Substitutions in a nanobody modelled against a bacterial aldolase

The starting design is a 112-residue nanobody (VHH) modelled against 2-dehydro-3-deoxy-phosphogluconate aldolase from a bacterium. The target sequence may be just one domain of the enzyme.

Target: MNPIFEKITNLKIIPVIKIEKSNATVPLGEALIKGGMQAIEITYRTDAAEKVINIVRKRFPDILLGAGTILTIDQVKSAMNAGAQFLQQYLLLLLD

Starting design: EVQLVESGGGLVQAGGSLRLSCVASGITLSNNQNAWYRQPPGNERDWVATIIRDLPFYADSVKGRFTVSRDNAKNTLYLQMNSLEPEDTATYYCWDYKHVIWGQGTLVTVSS

Predicted complex (target, then binder):
């Protein structure tokens, strides 16, 4: 019982963000910081992901920034070059 | 205490090689996402290479010249750098995602 409550109080919640247009990034980032978020993950389900990652890295440098839904090696390079610090939800096919 | 310590930097002539090491203590590197970044003088920190499990990924600027690897028995991440160019001059940093920690960096200077 106590270990579960201690785990919950130390649990980091990482919102997974899908942004269709990059101009929504700064308002959303400001809202997330006000809400106490210390990390975010940007999904590669839209064409805006690379630009969003770069905006977050520059405007919110204290946020732990990740990229998710990574399907290709080019997306790995895109995310890392744009400023992502971790990857999530990647397919084993990237191993080729 | 959780710590990453880079070493192996130094001055090297263009065309030369260096091997950087990043020794982890207080954490276990296996199964983590680990990376090398570099910060050229007066510039932002750039991604160099990432290893996920045993699979390496490289920035285009270093592909074919650099090799990232991890020795789990020694809890050490490596970067073998070959065919070094003056543009590779930077402070090189080790990164561990799971524990959100950077090393202190090791300076590599490549002279022409």
């Amino acid at each position: 019982m106590n270990p579960i409550f201690e785990k919950i109080t130390n649990l980091k919640i990482i919102p997974v963000i899908k942004i269709e247009k990059s101009n929504a990034t700064v308002p959303l980032g400001e809202a997330l910081i006000k809400g106490g978020m210390q990390a975010i993950e940007i999904t590669y389900r839209t064409d805006a992901a690379e630009k969003v990652i770069n905006i977050v890295r520059k405007r919110f440098p204290d946020i732990l920034l990740g990229a998710g839904t990574i399907l290709t090696i080019d997306q790995v390079k895109s995310a890392m070059n744009a400023g992502a610090q971790f990857l999530q939800q990647y397919l084993l096919l990237l191993l080729d | 205490e959780v710590q990453l310590v880079e070493s192996g930097g130094g001055l090297v002539q263009a065309g030369g090689s260096l091997r950087l090491s990043c020794v982890a203590s207080g954490i276990t590197l296996s199964n983590n996402q680990n990376a090398w970044y570099r910060q050229p003088p007066g510039n932002e920190r750039d991604w160099v290479a990432t290893i996920i499990r045993d699979l390496p990924f490289y920035a285009d600027s270093v592909k074919g010249r650099f090799t990232v690897s991890r020795d789990n028995a020694k809890n050490t991440l490596y970067l073998q750098m070959n065919s070094l160019e003056p543009e590779d001059t930077a402070t090189y940093y080790c990164w561990d995602y799971k524990h959100v920690i950077w090393g202190q960096g090791t300076l590599v200077t490549v002279s022409s």

Numbering runs sequentially along each chain and follows no antibody scheme. All structures and outcomes here are computed: a prediction of the interface, with no experiment behind it, decides how each variant fares.

The nanobody lies across a largely hydrophobic surface of helices, strands and loops. In CDR1, Q33 rests on target L87 and hydrogen bonds to its backbone. In CDR2, I52, L55 and F57 meet target Y90, L95 and V76, respectively. In CDR3, W95 and V100 touch target L64, W95 also lies against target Q85 and bonds to its backbone, and Y97 reaches target F86 and Q88.

The framework takes part too. W47 covers target K77, M80 and N81, Y37 hydrogen bonds to the backbone of target A84, and E44 and D60 form salt bridges with target R57 and K77. Each variant is compared with the reference, the best design so far, which begins as this one. Every substitution is in the nanobody.

1. What does Y97R do in CDR3? It gives a predicted loss. The tyrosine lies against target F86 and hydrogen bonds to Q88, whereas the arginine variant cannot be placed on the target with confidence. A long, charged side chain may be a poor neighbor for the phenylalanine ring.

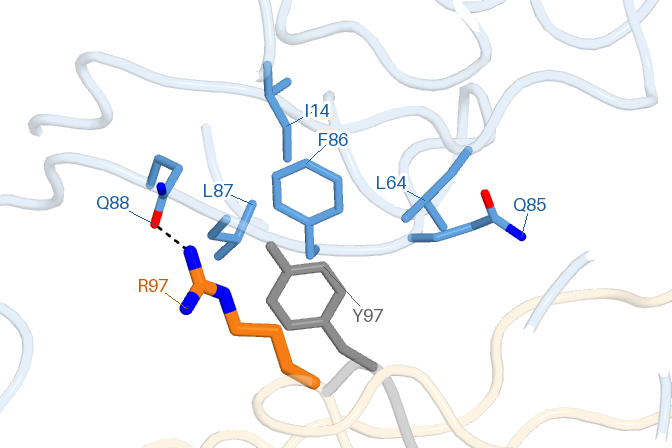
Y97R near target F86 and Q88, with the old side chain in gray, the new one in orange and target residues in blue. Dashes in these pictures mark polar contacts in a single prediction; the discussion ignores those that don't recur across predictions.

2. How does L55M in CDR2 compare? The prediction is about level. The leucine touches target L95, while the more flexible methionine keeps no lasting contact, so that interaction seems to contribute little. The reference keeps L55.

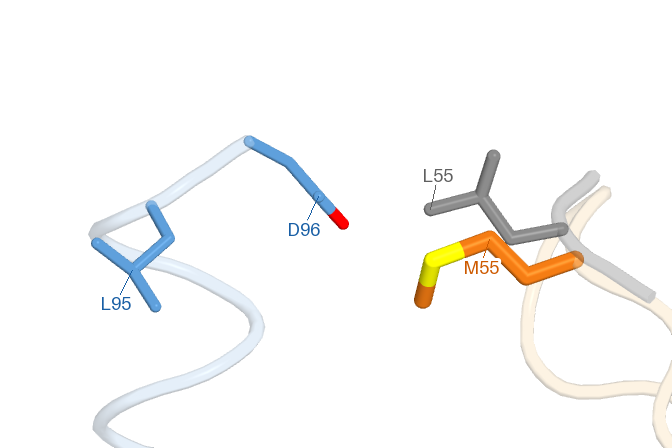
L55M with target L95 and D96.

3. What follows from Q33L in CDR1? This variant comes out far behind in the prediction. Glutamine both rests on target L87 and hydrogen bonds to its backbone; with leucine, no reliable pose emerges. Leucine's side chain cannot hydrogen bond, which suggests that hydrophobic contact alone is not enough here.

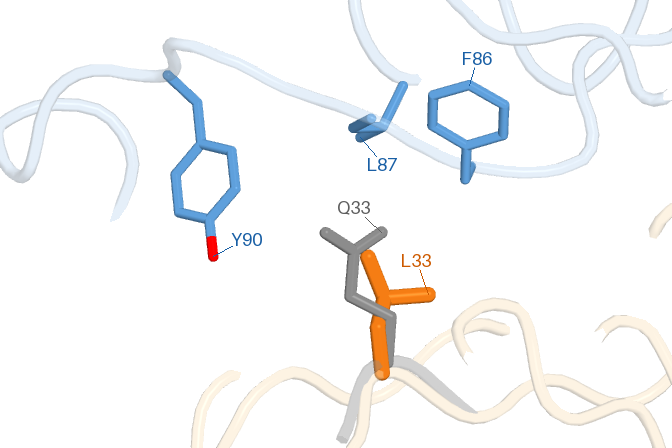
Q33L beside target F86, L87 and Y90, with the variant laid onto the earlier design's pose.

4. How does F57M fare in CDR2? It is predicted to bind more weakly. The phenylalanine sits against V76 on a target helix, and the methionine variant's placement is uncertain. Both side chains are hydrophobic, so the breadth and rigidity of the ring may matter.

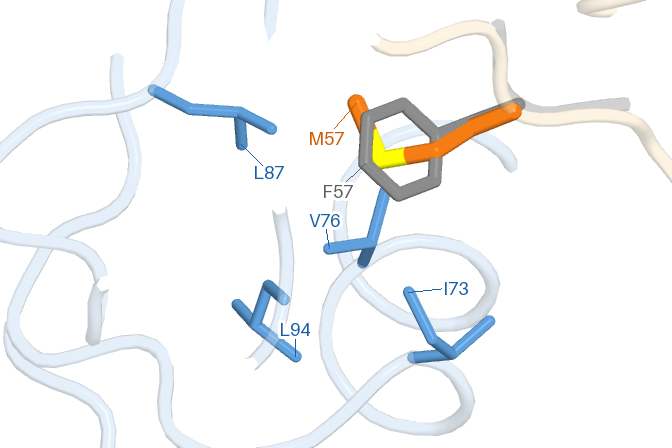
F57M among target I73, V76, L87 and L94.

5. What happens with W95Y in CDR3? The variant is inferior by the score. Tryptophan spans target L64 and Q85 and hydrogen bonds to the Q85 backbone, but tyrosine yields no dependable pose. Its smaller ring and differently placed donor may be unable to reproduce that arrangement.

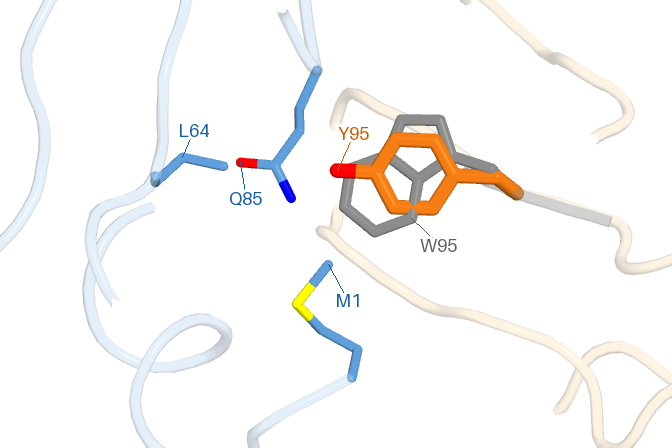
W95Y with target M1, L64 and Q85.

6. And W95T, at the same position? The predicted outcome is essentially unchanged. The small threonine retains none of tryptophan's steady contacts with target L64 and Q85, and the nanobody shifts its pose. The contacts do not explain why threonine is tolerated when tyrosine is not, though the shift may compensate. W95 stays in the reference.

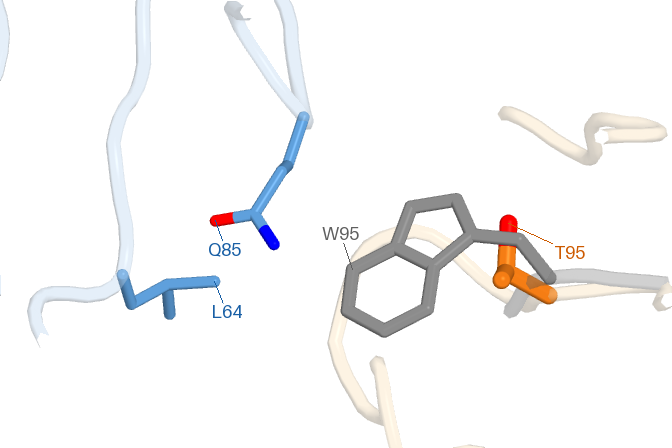
W95T next to target L64 and Q85.

7. What comes of pairing Q33M in CDR1 with A59Y in CDR2? The result is a large predicted loss, and the pose becomes uncertain. Methionine lacks the amide that glutamine offers to the backbone of target L87, while tyrosine adds bulk where alanine only grazes target N81. The first change resembles Q33L, but either could be responsible.

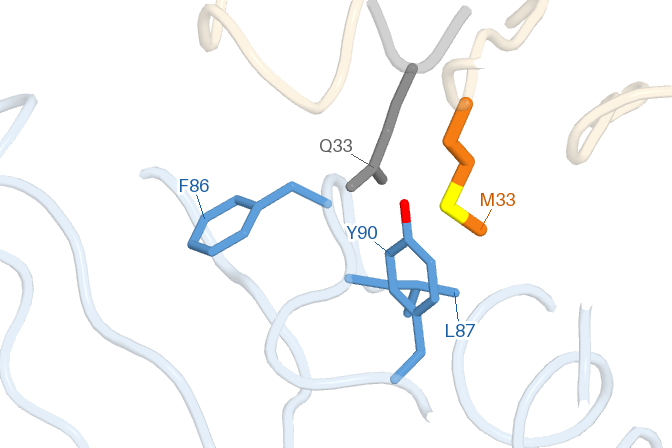
Q33M near target F86, L87 and Y90.

8. What is the effect of S30R in CDR1? It makes no appreciable difference to the prediction. Neither serine nor arginine holds a contact with the target, so the added charge has no evident partner. Elsewhere, nanobody L55 picks up target L94, without changing the outcome. The reference keeps S30.

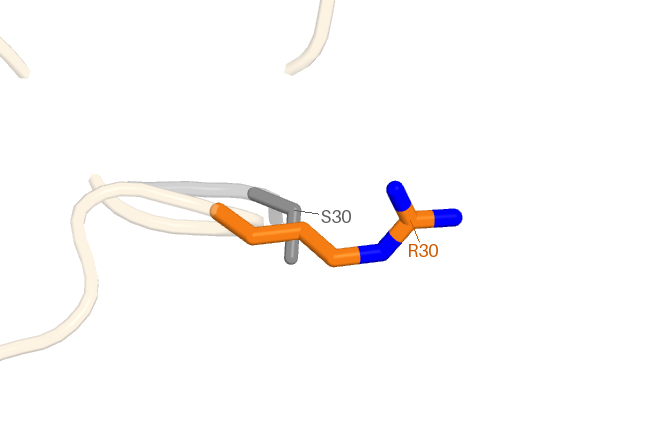
S30R, with no target residue close enough to be drawn.

9. How does F57N in CDR2 turn out? It is predicted to bind much more weakly. A small polar amide replaces the ring that covers target V76, and the complex can no longer be modelled with confidence. Together with the milder setback for methionine, this suggests that both hydrophobicity and shape count here.

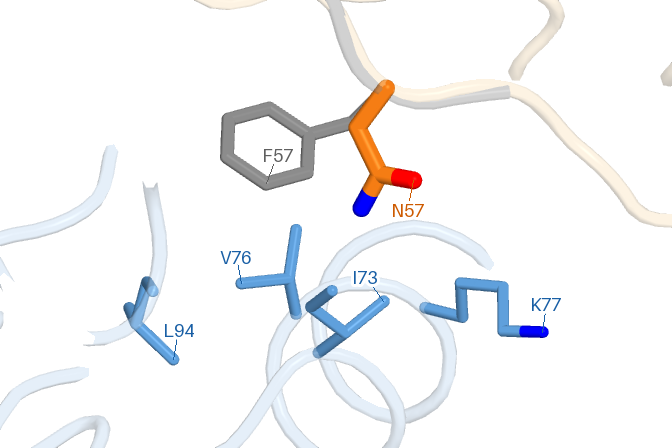
F57N near target I73, V76, K77 and L94, with the variant laid onto the earlier design's pose.

10. What does Y97P do in CDR3? It comes out ahead in the prediction and becomes the reference. Proline keeps the contact with target F86 but gives up tyrosine's hydrogen bond to Q88, so that bond appears dispensable. Its compact nonpolar ring may suit the phenylalanine while also restraining the nanobody's loop.

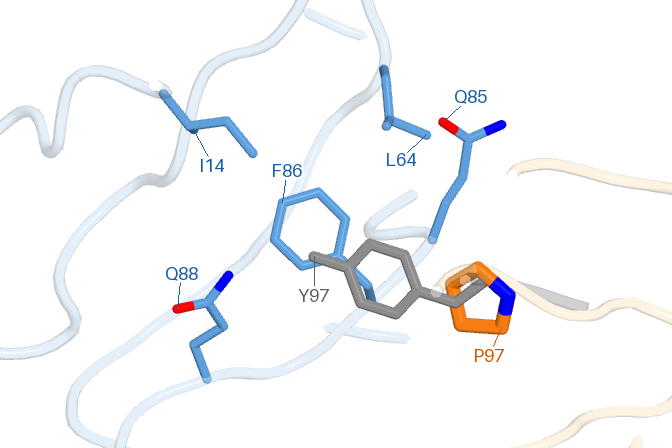
Y97P with target L64, Q85, F86 and Q88.

11. What about P97H in the same place? The variant is far inferior by the score. Proline sits against target F86, whereas histidine leaves the nanobody without a trustworthy pose. The imidazole is more polar and frees the backbone from proline's constraint, and either change could hurt.

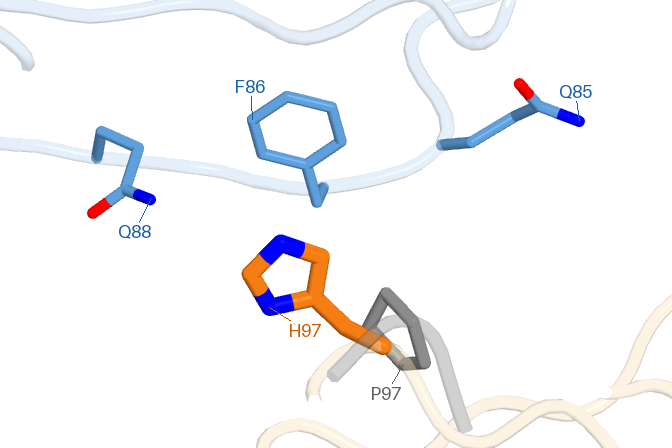
P97H beside target Q85, F86 and Q88.

12. How does T50I fare in CDR2? It brings a predicted gain and is carried forward. Threonine only brushes M80 on a target helix, while isoleucine settles against it. Keeping the branched shape but replacing the hydroxyl with more hydrocarbon plausibly suits the methionine. Hydrogen bonds also appear from nanobody N32 to target Y90 and from nanobody W47 to target N81.

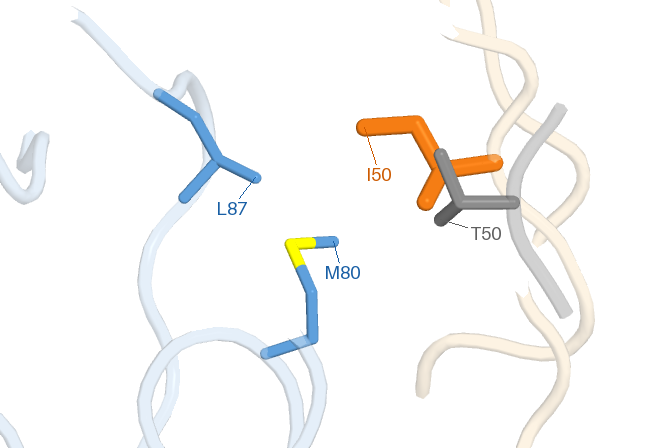
T50I with target M80 and L87.

13. What follows from R53I in CDR2? The two designs are roughly tied in the prediction. Arginine and isoleucine both lean on target L94, suggesting that this contact needs hydrocarbon more than charge. The hydrogen bond from nanobody N32 to target Y90 disappears at no evident net cost. R53 is retained.

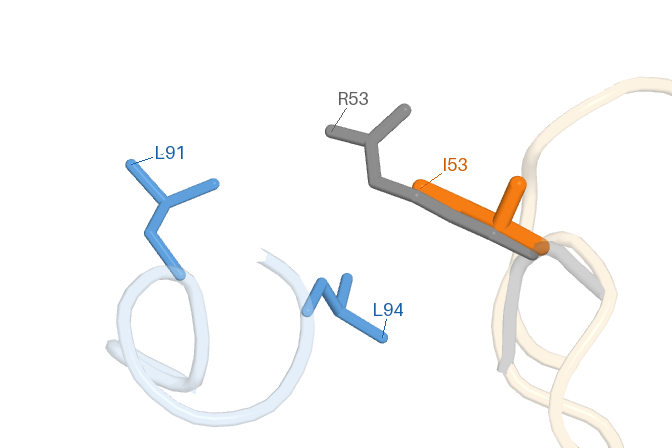
R53I near target L91 and L94.

14. What happens when Q33L in CDR1 is combined with H99M in CDR3? The pair falls far behind in the prediction, with no reliable pose. In the reference, Q33 touches target F86 and hydrogen bonds to the L87 backbone, while H99 has no stable contact. Q33L was damaging alone in the starting design, so it is the likelier cause; the effect of H99M is unresolved.

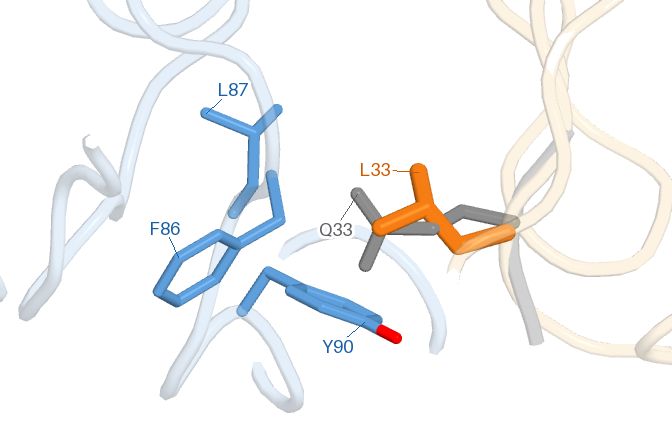
Q33L with target F86, L87 and Y90, the variant laid onto the earlier design's pose.

15. How do N32E in CDR1 and I52L in CDR2 fare together? This variant is predicted to bind more tightly and becomes the reference. Position 32 still hydrogen bonds to target Y90, now through the glutamate's backbone. Isoleucine at 52 touches only Y90, while leucine, branching farther from the backbone, reaches target L87 as well. That wider hydrophobic contact may help, but neither substitution is tested alone.

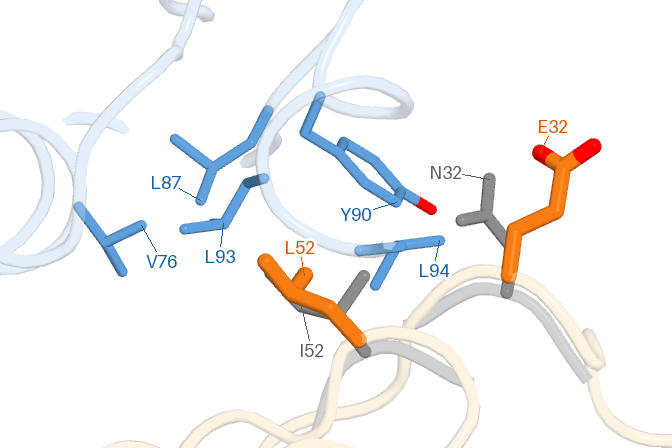
I52L and N32E among target V76, L87, Y90, L93 and L94.

16. What does I50W do in CDR2? It produces a predicted loss. Tryptophan keeps isoleucine's contact with target M80 and adds Q85, but the pose moves. The hydrogen bonds from the nanobody's E32 backbone to target Y90 and from its Y37 to the target A84 backbone are lost. The indole is probably too bulky for a space that isoleucine fills better than threonine.

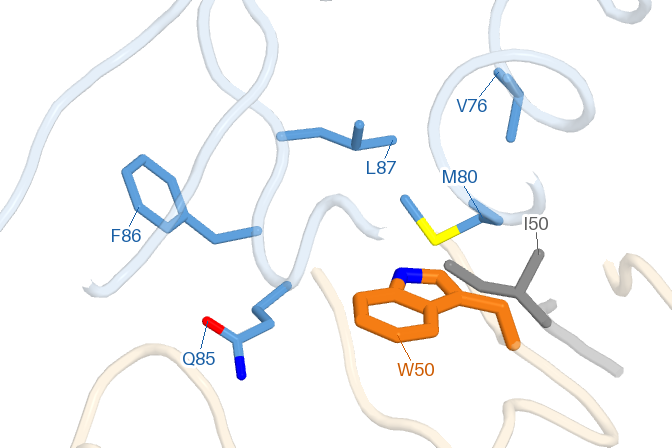
I50W with target V76, M80, Q85, F86 and L87.

17. How does R53V in CDR2 compare? The prediction is much the same. Valine touches target L94 just as arginine does, and nanobody L55 gains a contact with target L93. As with isoleucine, a modest nonpolar surface seems sufficient but offers no advantage, and the reference keeps R53.

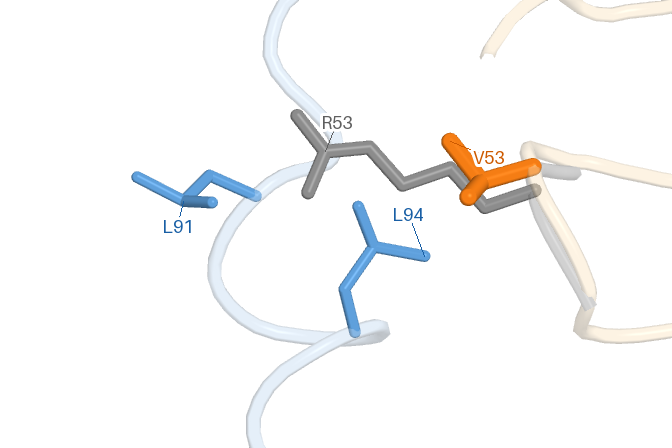
R53V beside target L91 and L94.

18. What comes of P97M in CDR3? It is inferior by the score. Methionine touches target F86 as proline does, but nanobody Q33 trades its F86 contact for Y90, and the E32 backbone loses its bond to target Y90. Hydrophobicity alone therefore seems insufficient. Proline's compactness or rigidity could explain why it is favored over the alternatives tried here.

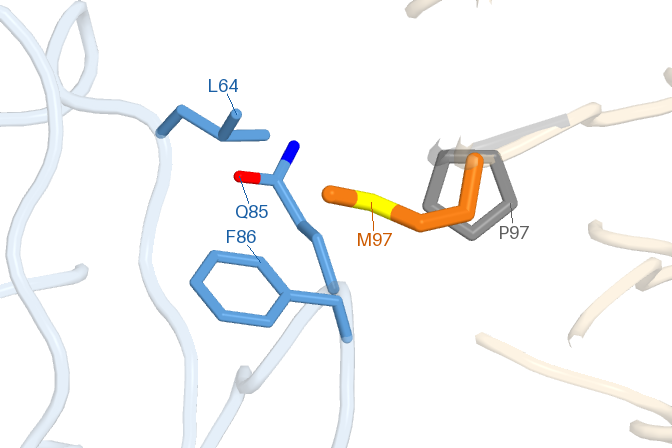
P97M near target L64, Q85 and F86.

19. What is the effect of L52Q in CDR2? The variant comes out behind in the prediction. Glutamine stays against target Y90 and hydrogen bonds to it, but gives up leucine's contact with L87, which nanobody I50 now touches. The E32 backbone bond to target Y90 is lost, as are the contacts of R53 with target L94 and V100 with target L64. A polar amide seems to fit this hydrophobic patch less well, even with a bonding partner.

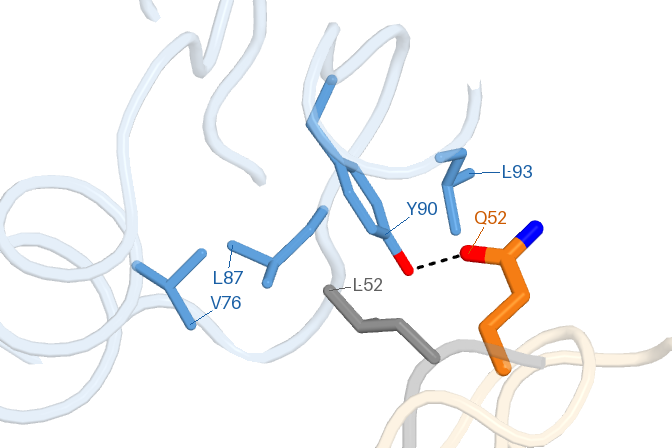
L52Q among target V76, L87, Y90 and L93.

The best design overall is the reference from variant 15, carrying N32E, T50I, I52L and Y97P. It is far superior to the start by the score, and its interface is predicted with confidence.

Final design: EVQLVESGGGLVQAGGSLRLSCVASGITLSNEQNAWYRQPPGNERDWVAIILRDLPFYADSVKGRFTVSRDNAKNTLYLQMNSLEPEDTATYYCWDPKHVIWGQGTLVTVSS

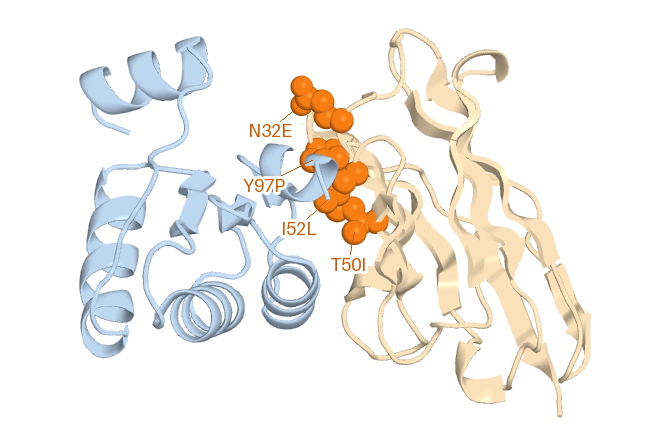
The whole final complex, with the target in pale blue, the nanobody in pale orange and side chains that differ from the start as orange spheres.

Against this target, the predictions favor well-fitted hydrophobic side chains supported by hydrogen bonds to the backbone. Nanobody position 33 is best left as glutamine, which touches target F86 and bonds to the L87 backbone. Position 57 favors phenylalanine over target I73 and V76. Medium-sized aliphatic residues suit the neighboring surface, with isoleucine at 50 against target M80 and leucine at 52 across target L87 and Y90. At 97, proline is the preferred partner for target F86.

Around these, the final model has W95 and V100 on target L64, with hydrogen bonds from W95 to the target Q85 backbone, Y37 to the target A84 backbone, W47 to target N81 and the E32 backbone to target Y90. Positions 30, 53 and 55 tolerate the substitutions tried, and 95 accepts threonine with a shifted pose. Nanobody K63 lies near the like charge of target K77, a possible repulsion that remains untested.

The predictions argue against replacing the amide at 33 with a hydrophobic group, giving up the ring at 57, placing a bulky residue at 50 or a polar one at 52, using tyrosine at 95, and putting arginine, histidine or methionine at 97. They also give little reason to add a contact or hydrogen bond when it comes at the expense of those around it.